# Antibody changes at a helix and loop of an archaeal nucleotidyltransferase domain

A tryptophan on a helix is the most distinctive residue of this site, which also includes valines, charged side chains and a neighbouring loop. The target is a nucleotidyltransferase domain-containing protein from Archaea, and the binder is an antibody Fv. All structures and outcomes here are computed, not measured in an assay.

Target: MSKRKTSTISIKQMLEEIKTRLVSTFDPKKIILFGSYAWGDPREASDLDLYIIMKSADPPHRRTVKVVDILWDLLEEQDMDILVVTPEELETQLHKGDPFVKEIIERGEILYERDNE

Starting design: VH: EVQLVESGGGLVQPGGSLRLSCAASGFTYSPLVIHWVRQAPGKGLEWLGEIYAYMGYTDYADSVKGRFTISADTSKNTAYLQMNSLRAEDTAVYYCARPVLDPDGTYFDYWGQGTLVTVSS VL: DIQMTQSPSSLSASVGDRVTITCRASQDIKKALAWYQQKPGKAPKLLIYSASSLQSGVPSRFSGSGSGTDFTLTISSLQPEDFATYYCQQSAGDPFTFGQGTKVEIK

Predicted structure:
């Protein structure tokens, strides 16, 4: 029956834990918070919207499966919308002028960015 | 410390059924993720399918799709391979394996010892 | 399905020899390739992942190289415990597939 989302930690603490796990496991290039938690007025049922840029030889669905798998326990407390792209895919989407991707890059809150190029 | 243990292999007639178990232990923080791989006598390795138990995600190789089902009991940290409509070519050692979490593919750093399934009349 | 073709199917070598095994994918798999060692009656053991990364606890005489479609496993100085069958495995596409194996025997 019901999906009771009972958070034991704050959104800030949850984002820090997400960042820690993703960085240690996948070494992403960048993690971006987008949507209502970044630029809107989040409601109680709002998703945490995450855009993760990382190098990967995996197909897109496999990347998502792996990310969801390490965040499983946090997903019991908070719904998330998780997008995982490679740098090459991002470049392609920006070249095409994808308005959704452009909005994420321009308006999103950078949670993590790797120092190197 | 970290172990995967298969059980449930044996002799079965063609058309029969058998359920294999893969008990996982010693994984400190890990959700239950199991892949099944088989090896016919004197032959190479064949990937059969997978389960990510917390997501309810499964996938199967075409050679076994519709005949084999992978399931899990997270309370027992155990995955299962239900094999139906067994054929002689299903005779093999069956391994369960656990993947390394890596962004550049899926690789199996832990394997069970294997359990033999023999399908013959 | 992505087919993985290993070469040779078997080889004979002496302790101290340099051994090279190749694996060819039927399509571009980037670096999504592993190498396994298997001894009779035992489960496979992961040696190399991501084409060239050495698994923890594996001796440095093992090395992997390649990307795309052509991959190589090299044993720089063969040891008595290295006589086994070696498999490559791709995970770039579903289903995951293995090469047919390369048996390395004592000469």
């Amino acid at each position: 029956m019901s999906k009771r989302k009972t958070s034991t930690i704050s959104i800030k603490q949850m984002l820090e834990e997400i960042k820690t796990r993703l960085v240690s496991t996948f070494d992403p290039k960048k993690i971006i918070l987008f949507g209502s938690y970044a630029w809107g007025d989040p409601r109680e049922a709002s998703d945490l919207d995450l855009y993760i840029i990382m190098k990967s030889a995996d197909p897109p669905h496999r990347r998502t499966v792996k990310v969801v798998d390490i965040l499983w326990d946090l997903l019991e407390e908070q719904d998330m919308d998780i997008l995982v792209v490679t740098p090459e895919e991002l470049e392609t989407q920006l070249h095409k002028g994808d308005p959704f991707v452009k909005e994420i890059i321009e308006r999103g809150e950078i949670l993590y960015e790797r120092d190197n190029e | 410390e970290v172990q995967l243990v298969e059980s449930g292999g044996g002799l079965v007639q063609p058309g029969g059924s058998l359920r294999l178990s893969c008990a996982a232990s010693g994984f400190t923080y890990s959700p239950l993720v199991i892949h099944w791989v088989r090896q016919a006598p004197g032959k190479g390795l064949e990937w059969l399918g997978e389960i990510y138990a917390y997501m309810g995600y499964t996938d199967y190789a075409d050679s076994v799709k519709g005949r084999f089902t992978i399931s899990a009991d997270t309370s027992k940290n155990t995955a299962y391979l239900q094999m139906n409509s067994l054929r002689a070519e299903d005779t093999a050692v069956y391994y369960c394996a656990r993947p390394v979490l890596d962004p550049d593919g899926t690789y199996f750093d832990y394997w069970g010892q294997g359990t033999l399934v023999t399908v013959s009349s | 399905d992505i087919q993985m073709t290993q070469s040779p199917s078997s080889l004979s070598a002496s302790v101290g020899d340099r051994v090279t095994i190749t694996c060819r994918a039927s399509q571009d798999i980037k670096k999504a390739l592993a190498w396994y060692q298997q001894k009779p009656g035992k489960a496979p053991k992961l040696l190399i992942y991501s084409a060239s990364s050495l698994q923890s606890g594996v001796p440095s005489r093992f090395s992997g190289s390649g990307s795309g479609t052509d991959f190589t496993l090299t044993i720089s100085s063969l040891q008595p415990e290295d006589f086994a069958t070696y498999y490559c495995q791709q995970s770039a596409g579903d289903p995951f597939t293995f090469g047919q194996g390369t048996k390395v025997e004592i000469k």

Numbering is sequential along each chain and follows no antibody scheme. Binder residues are marked heavy or light, and all others belong to the target. Each step is compared with the parent, the best design so far.

## 1. Heavy Y54M + heavy G105Y

Heavy Tyr54 rests against Trp72, while the backbone of heavy Gly105 hydrogen-bonds to Asp58 and Lys66. The variant comes out behind in the prediction. The methionine contacts Val68 instead of Trp72, heavy Tyr105 keeps only the Lys66 bond, and heavy Leu101 leaves Thr25 and Ile70. Either change could be responsible.

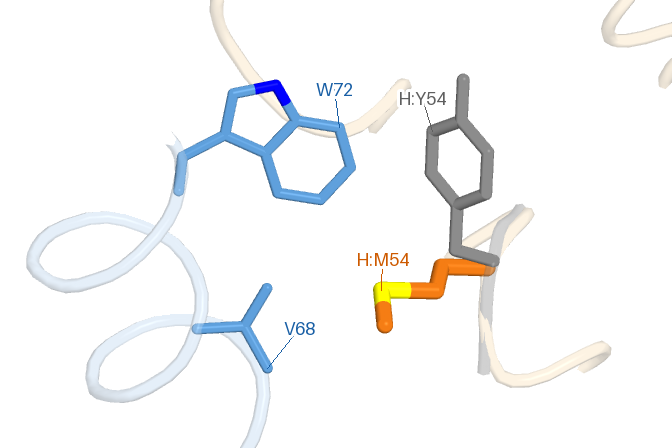
Heavy Y54M near Val68 and Trp72, with the old binder laid onto the new pose, the old side chain gray, the new one orange and target residues blue. Throughout, dashed lines are the polar contacts of just the one model drawn; the text follows the consensus of the predictions, so the two can differ.

## 2. Heavy Y52E + heavy Y54W

Heavy Tyr52 lies across Val65 and Asp69, and heavy Tyr54 meets Trp72. Predicted affinity falls sharply. No reliable pose emerges, so the new contacts are unknown, but glutamate would plausibly cover the valine poorly and repel Asp69.

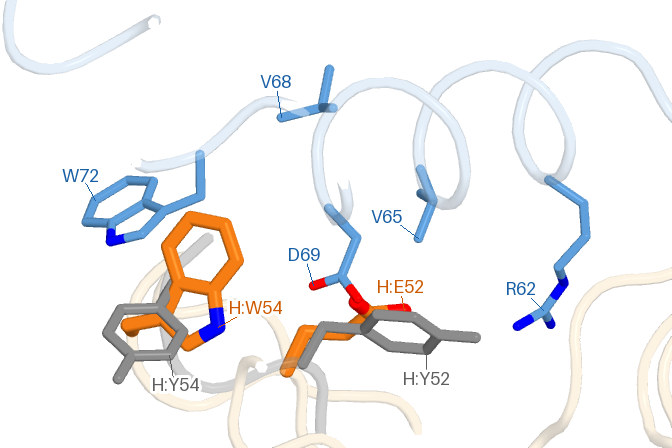
Heavy Y52E + heavy Y54W laid onto the parent's pose, near Val65, Asp69 and Trp72.

## 3. Heavy Y52L + heavy Y54M + heavy P103Y

The same helix-facing tyrosines change along with heavy Pro103, which touches Phe26 and hydrogen-bonds through its backbone to Ser56 and Ala57. This design scores far below the parent. Its placement is uncertain, leaving no contacts to explain the result, though losing both aromatic rings and a rigid proline may spoil the fit.

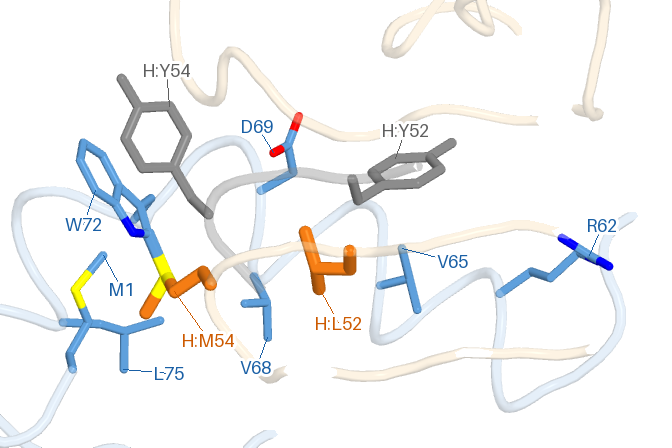
Heavy Y52L + heavy Y54M, shown with Val65, Val68, Asp69 and Trp72.

## 4. Heavy M55I + light A32P

Heavy Met55 sits on Val65 and Val68, and light Ala32 only grazes Ala57. By the model, the variant is more likely to bind, and it becomes the parent. Isoleucine keeps both valines and adds Asp69, while proline settles against Ala57. Compact, less flexible nonpolar residues probably suit these surfaces, although neither change is tested alone.

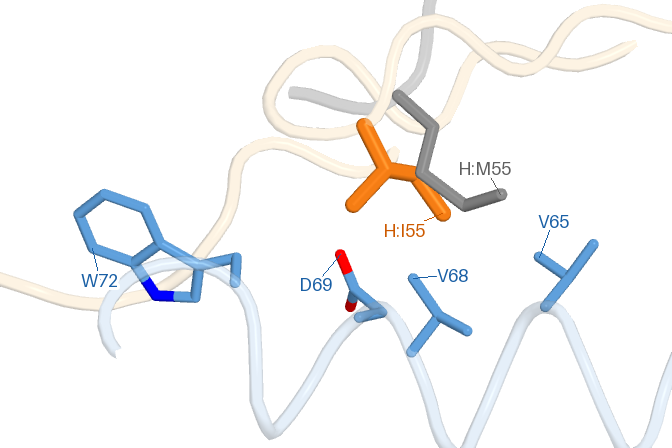
Heavy M55I beside Val65, Val68, Asp69 and Trp72.

## 5. Heavy P31S + heavy L101Q

In the parent, heavy Pro31 contacts Asp69 and Trp72, and heavy Leu101 lies among Thr25, Phe26, Lys66 and Ile70. Predicted affinity rises, and both changes are kept.

The serine hydrogen-bonds to Asp69, and the backbone of heavy Ser30 gains a bond to Trp72. The glutamine only brushes Thr25 and Ile70, and heavy Asp104 loses its packing against Ala57. Giving the Asp69 carboxylate a donor, which proline lacks, may outweigh the lost packing.

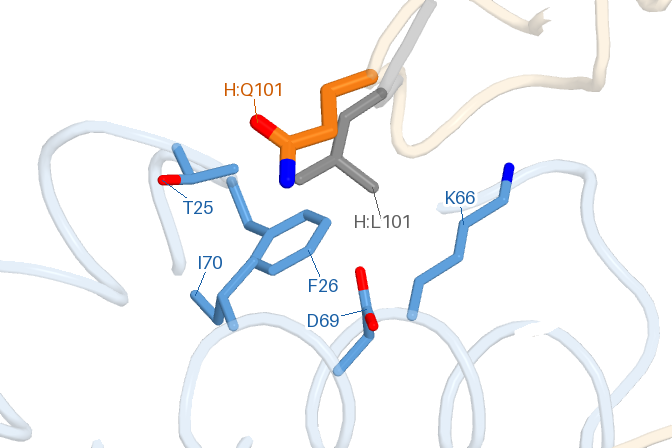
Heavy L101Q with Thr25, Phe26, Lys66 and Ile70.

## 6. Heavy Y29S + heavy S30N + heavy Y54Q

Heavy Tyr29 has no lasting contact with the target, the backbone of heavy Ser30 bonds to Trp72, and heavy Tyr54 leans on that tryptophan. The combination outperforms the parent in silico and is carried forward.

Heavy Asn30 both hydrogen-bonds to Trp72 and packs against it. Heavy Gln54 preserves the tyrosine's contact, and heavy Ser29 stays off the target. Fuller engagement of the indole is a plausible reason, but no single change can be credited.

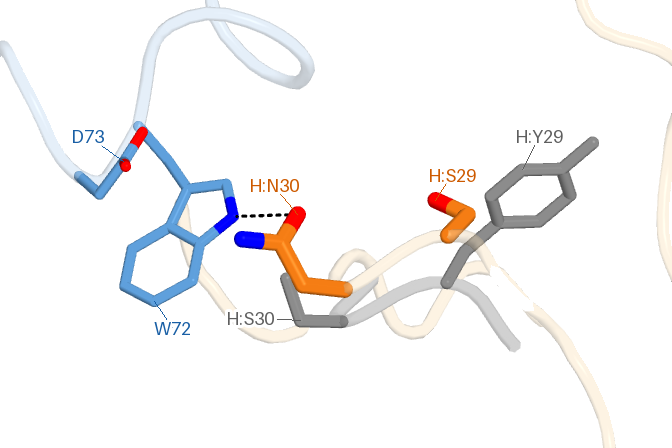
Heavy Y29S + heavy S30N, shown with Trp72 and Asp73.

## 7. Heavy Y57I + light D94Y

Heavy Tyr57 covers Val65, while light Asp94 hydrogen-bonds to His61 and forms a salt bridge with Arg62. The pair scores below the parent. Light Tyr94 packs and hydrogen-bonds with Arg62, but the charge pairing and His61 bond are gone, a likely cost. Heavy Ile57 hardly reaches Val65, and heavy Ile55 loses it.

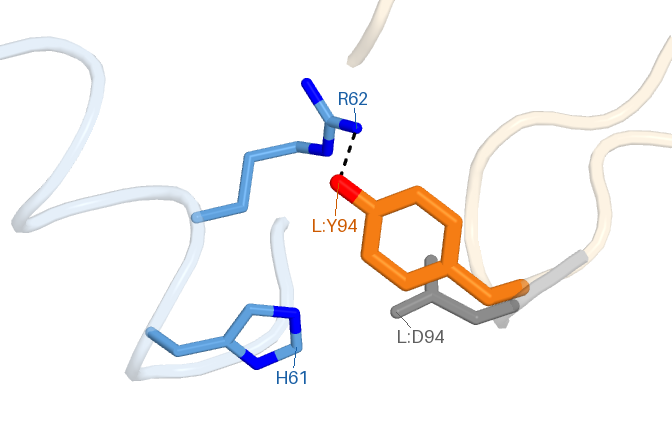
Light D94Y beside His61 and Arg62.

## 8. Heavy V33P + heavy P103R

Heavy Val33 skims Asp69, and heavy Pro103 rests on Phe26 with its backbone bonded to Ser56. Predicted affinity falls.

The new proline also skims Asp69. The arginine touches Phe26 and Lys55 and forms a salt bridge with Asp27, but it approaches the positive Arg114 and gives up the Ser56 bond. Heavy Gln101 also loses contact with Thr25. Repulsion or altered loop shape may cost more than the salt bridge earns.

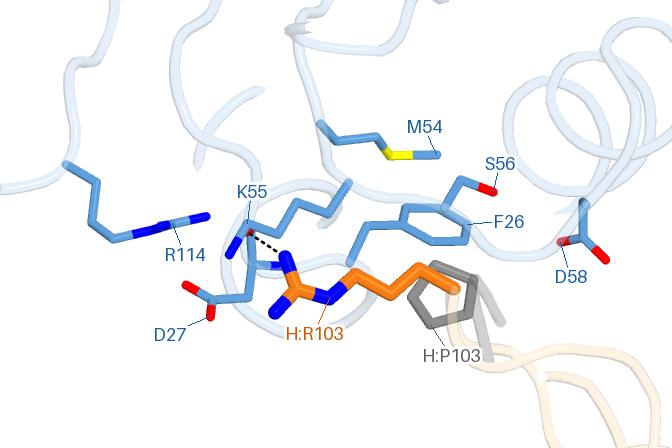
Heavy P103R among Phe26, Asp27, Lys55, Ser56 and Arg114.

## 9. Heavy Q54L + light F96S

Heavy Gln54 adjoins Trp72, and light Phe96 lies against Arg62. The model makes this variant much less likely to bind. Leucine still touches Trp72, but heavy Asn30 loses hold of it, and light Ser96 makes no stable contact. Both ends of the helical patch therefore appear to suffer.

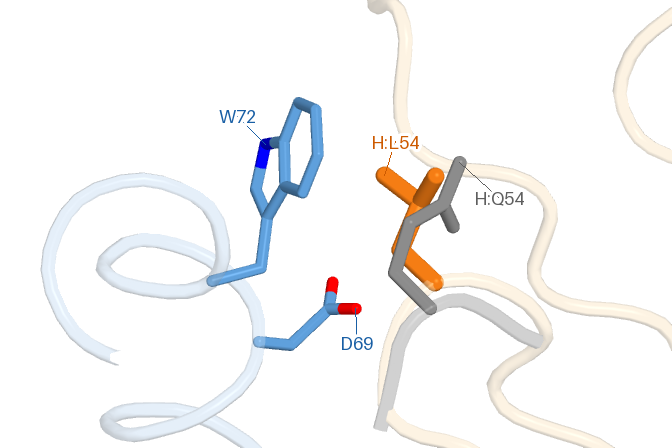
Heavy Q54L near Asp69 and Trp72.

## 10. Heavy S31I + heavy Q54Y

Heavy Ser31 hydrogen-bonds to Asp69, and heavy Gln54 touches Trp72. The design underperforms in silico. Isoleucine, lacking a hydroxyl, merely grazes Asp69 and Trp72. The restored tyrosine contacts Trp72, and heavy Asn30 now bonds to that residue through backbone instead of side chain. Losing the Asp69 bond is a likely cost.

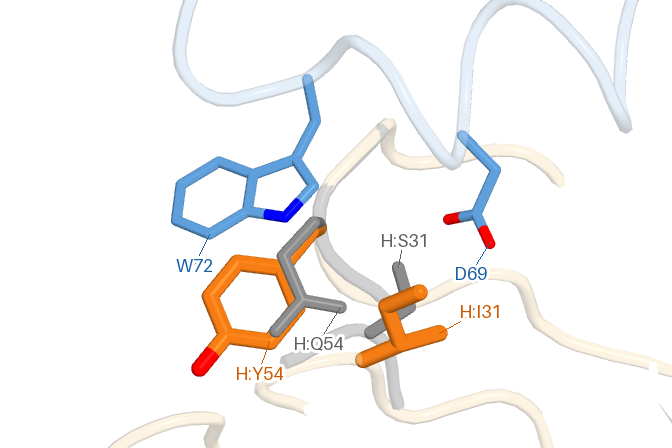
Heavy S31I + heavy Q54Y beside Asp69 and Trp72.

## 11. Heavy Q54Y + heavy D102N

Heavy Gln54 sits against Trp72, and heavy Asp102 bonds to Lys66 through its backbone. Predicted affinity is about unchanged, and the parent stays. Trp72 packing and the Lys66 bond persist, while heavy Asn30 switches bonds as in step 10. Since both steps include the tyrosine, the comparison points to heavy S31I as the earlier liability.

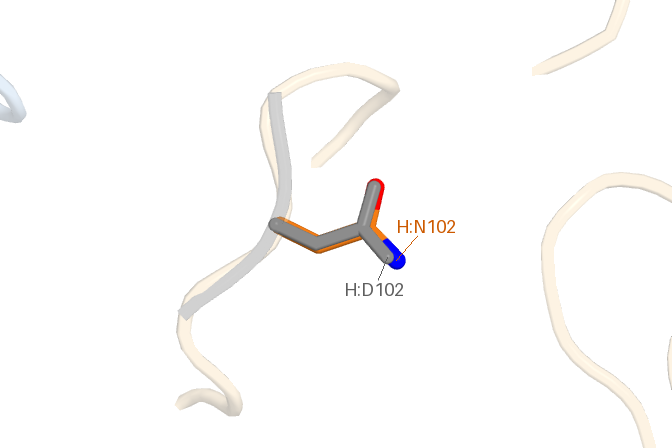
Heavy D102N, with no target residue close enough to draw.

## 12. Heavy Y52R + light D94I + light F96L

Heavy Tyr52 spans Val65 and Asp69, light Asp94 engages His61 and Arg62, and light Phe96 flanks Arg62. The variant comes out far behind in the prediction.

Heavy Arg52 keeps the packing and forms a salt bridge with Asp69, but sits near Arg62. Light Ile94 offers Arg62 only packing, and light Leu96 disengages. Heavy Ser31 loses its Asp69 bond, and heavy Ile55 leaves Val65. Removing partners of Arg62 while adding positive charge nearby probably does much of the harm.

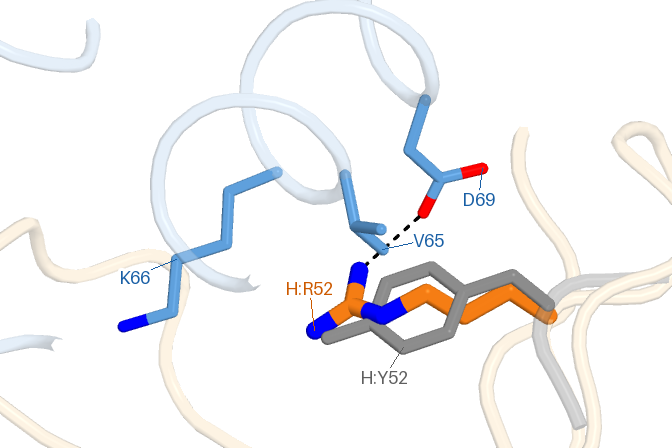
Heavy Y52R with Val65, Lys66 and Asp69.

## 13. Heavy I55P + heavy D104R + light S91A

Heavy Ile55 contacts Val65, Val68, Asp69 and Trp72. Heavy Asp104 bonds to the Ala57 backbone, and light Ser91 brushes Asp58. Predicted affinity drops steeply.

The antibody adopts a different pose, with heavy Pro55 against Pro60, Val85 and Glu89 and its backbone bonded to Gln93. Neither of the other new residues holds a contact. Disturbing the helix and loop contacts together may undo the original arrangement.

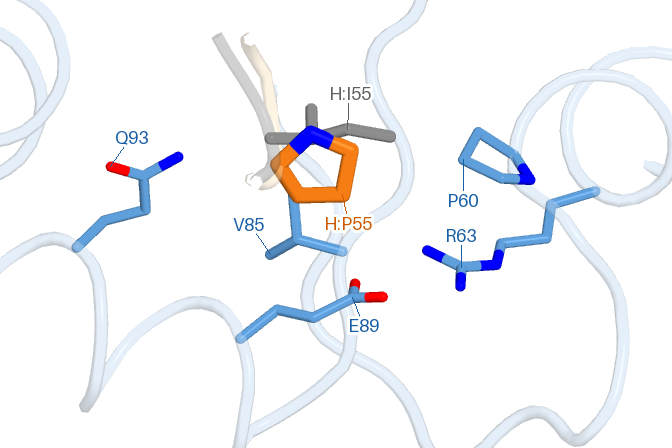
Heavy I55P near Pro60, Val85, Glu89 and Gln93, with the old binder laid onto the new pose.

## 14. Heavy Y57E + heavy D102T

Heavy Tyr57 rests on Val65, and the backbone of heavy Asp102 bonds to Lys66. The design scores about level with the parent, which is retained. Threonine keeps the backbone bond, as asparagine does. Glutamate scarcely reaches Val65 and heavy Ile55 loses it, but heavy Pro103 gains contacts with Ser56, Ala57 and Asp58 that may compensate.

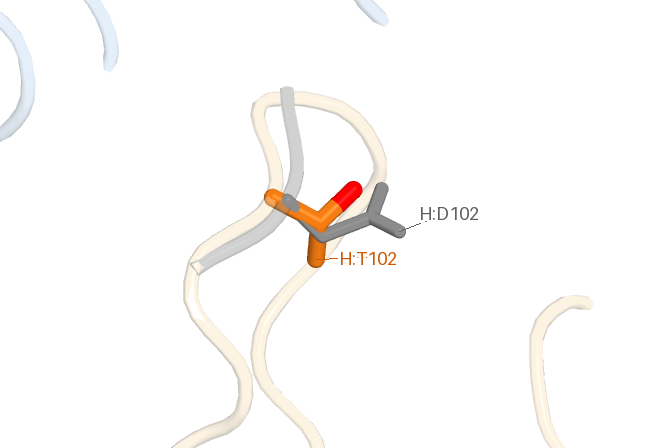
Heavy D102T, with no target residue near enough to show.

## 15. Heavy Y57I + heavy G105F

Heavy Tyr57 touches Val65, and the backbone of heavy Gly105 bonds to Asp58 and Lys66. The pair underperforms by a wide margin in silico.

Heavy Ile57 keeps Val65, though heavy Ile55 loses it and heavy Asn30 leaves Trp72. Phenylalanine reaches Ala57 and keeps the Lys66 bond but forfeits Asp58, as tyrosine does in step 1. This suggests that a bulky ring fits this part of the heavy loop poorly.

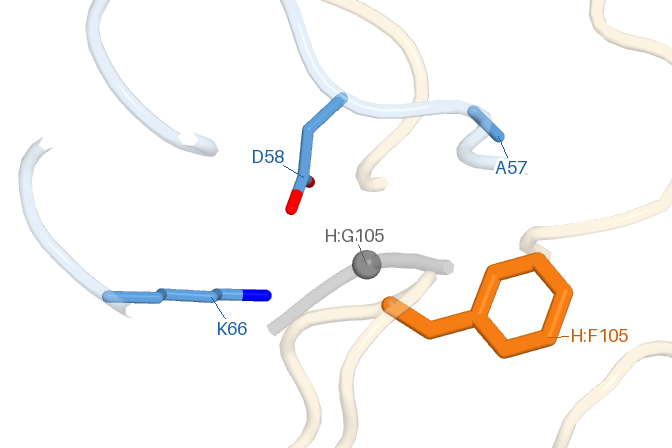
Heavy G105F beside Ala57, Asp58 and Lys66.

## The resulting design and what the target wants

The best design comes from step 6 and scores far above the start in the prediction, with a confidently modelled interface. It carries heavy Y29S + S30N + P31S + Y54Q + M55I + L101Q and light A32P.

Final design: VH: EVQLVESGGGLVQPGGSLRLSCAASGFTSNSLVIHWVRQAPGKGLEWLGEIYAQIGYTDYADSVKGRFTISADTSKNTAYLQMNSLRAEDTAVYYCARPVQDPDGTYFDYWGQGTLVTVSS VL: DIQMTQSPSSLSASVGDRVTITCRASQDIKKPLAWYQQKPGKAPKLLIYSASSLQSGVPSRFSGSGSGTDFTLTISSLQPEDFATYYCQQSAGDPFTFGQGTKVEIK

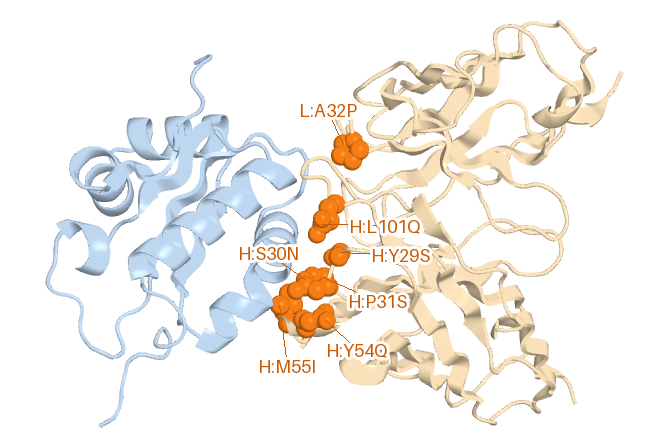
The final complex, with the target pale blue, the binder pale orange and side chains that differ from the start as orange spheres.

Every step combines changes, so preferences at single positions are inferences. Along the helix, the predictions favor asparagine at heavy 30 and glutamine or tyrosine at heavy 54 around Trp72, with a small hydrogen-bond donor at heavy 31 for Asp69. Heavy Tyr52 and a branched nonpolar residue at heavy 55 cover the valine patch. Arg62 is best served by the acids heavy Glu50 and light Asp94 and the ring of light Phe96.

At the target's loop, the predictions favor heavy Pro103 and heavy Gly105 for backbone bonds, with heavy Asp104 and light Pro32 meeting Ala57. Heavy 102 appears tolerant, probably because it acts through its backbone, and heavy 57 may have some freedom. They disfavor bulky rings at heavy 105, replacing heavy Tyr52, proline at heavy 55, stripping Arg62 of its partners, and placing arginine near Arg62 or Arg114, even where it gains a salt bridge.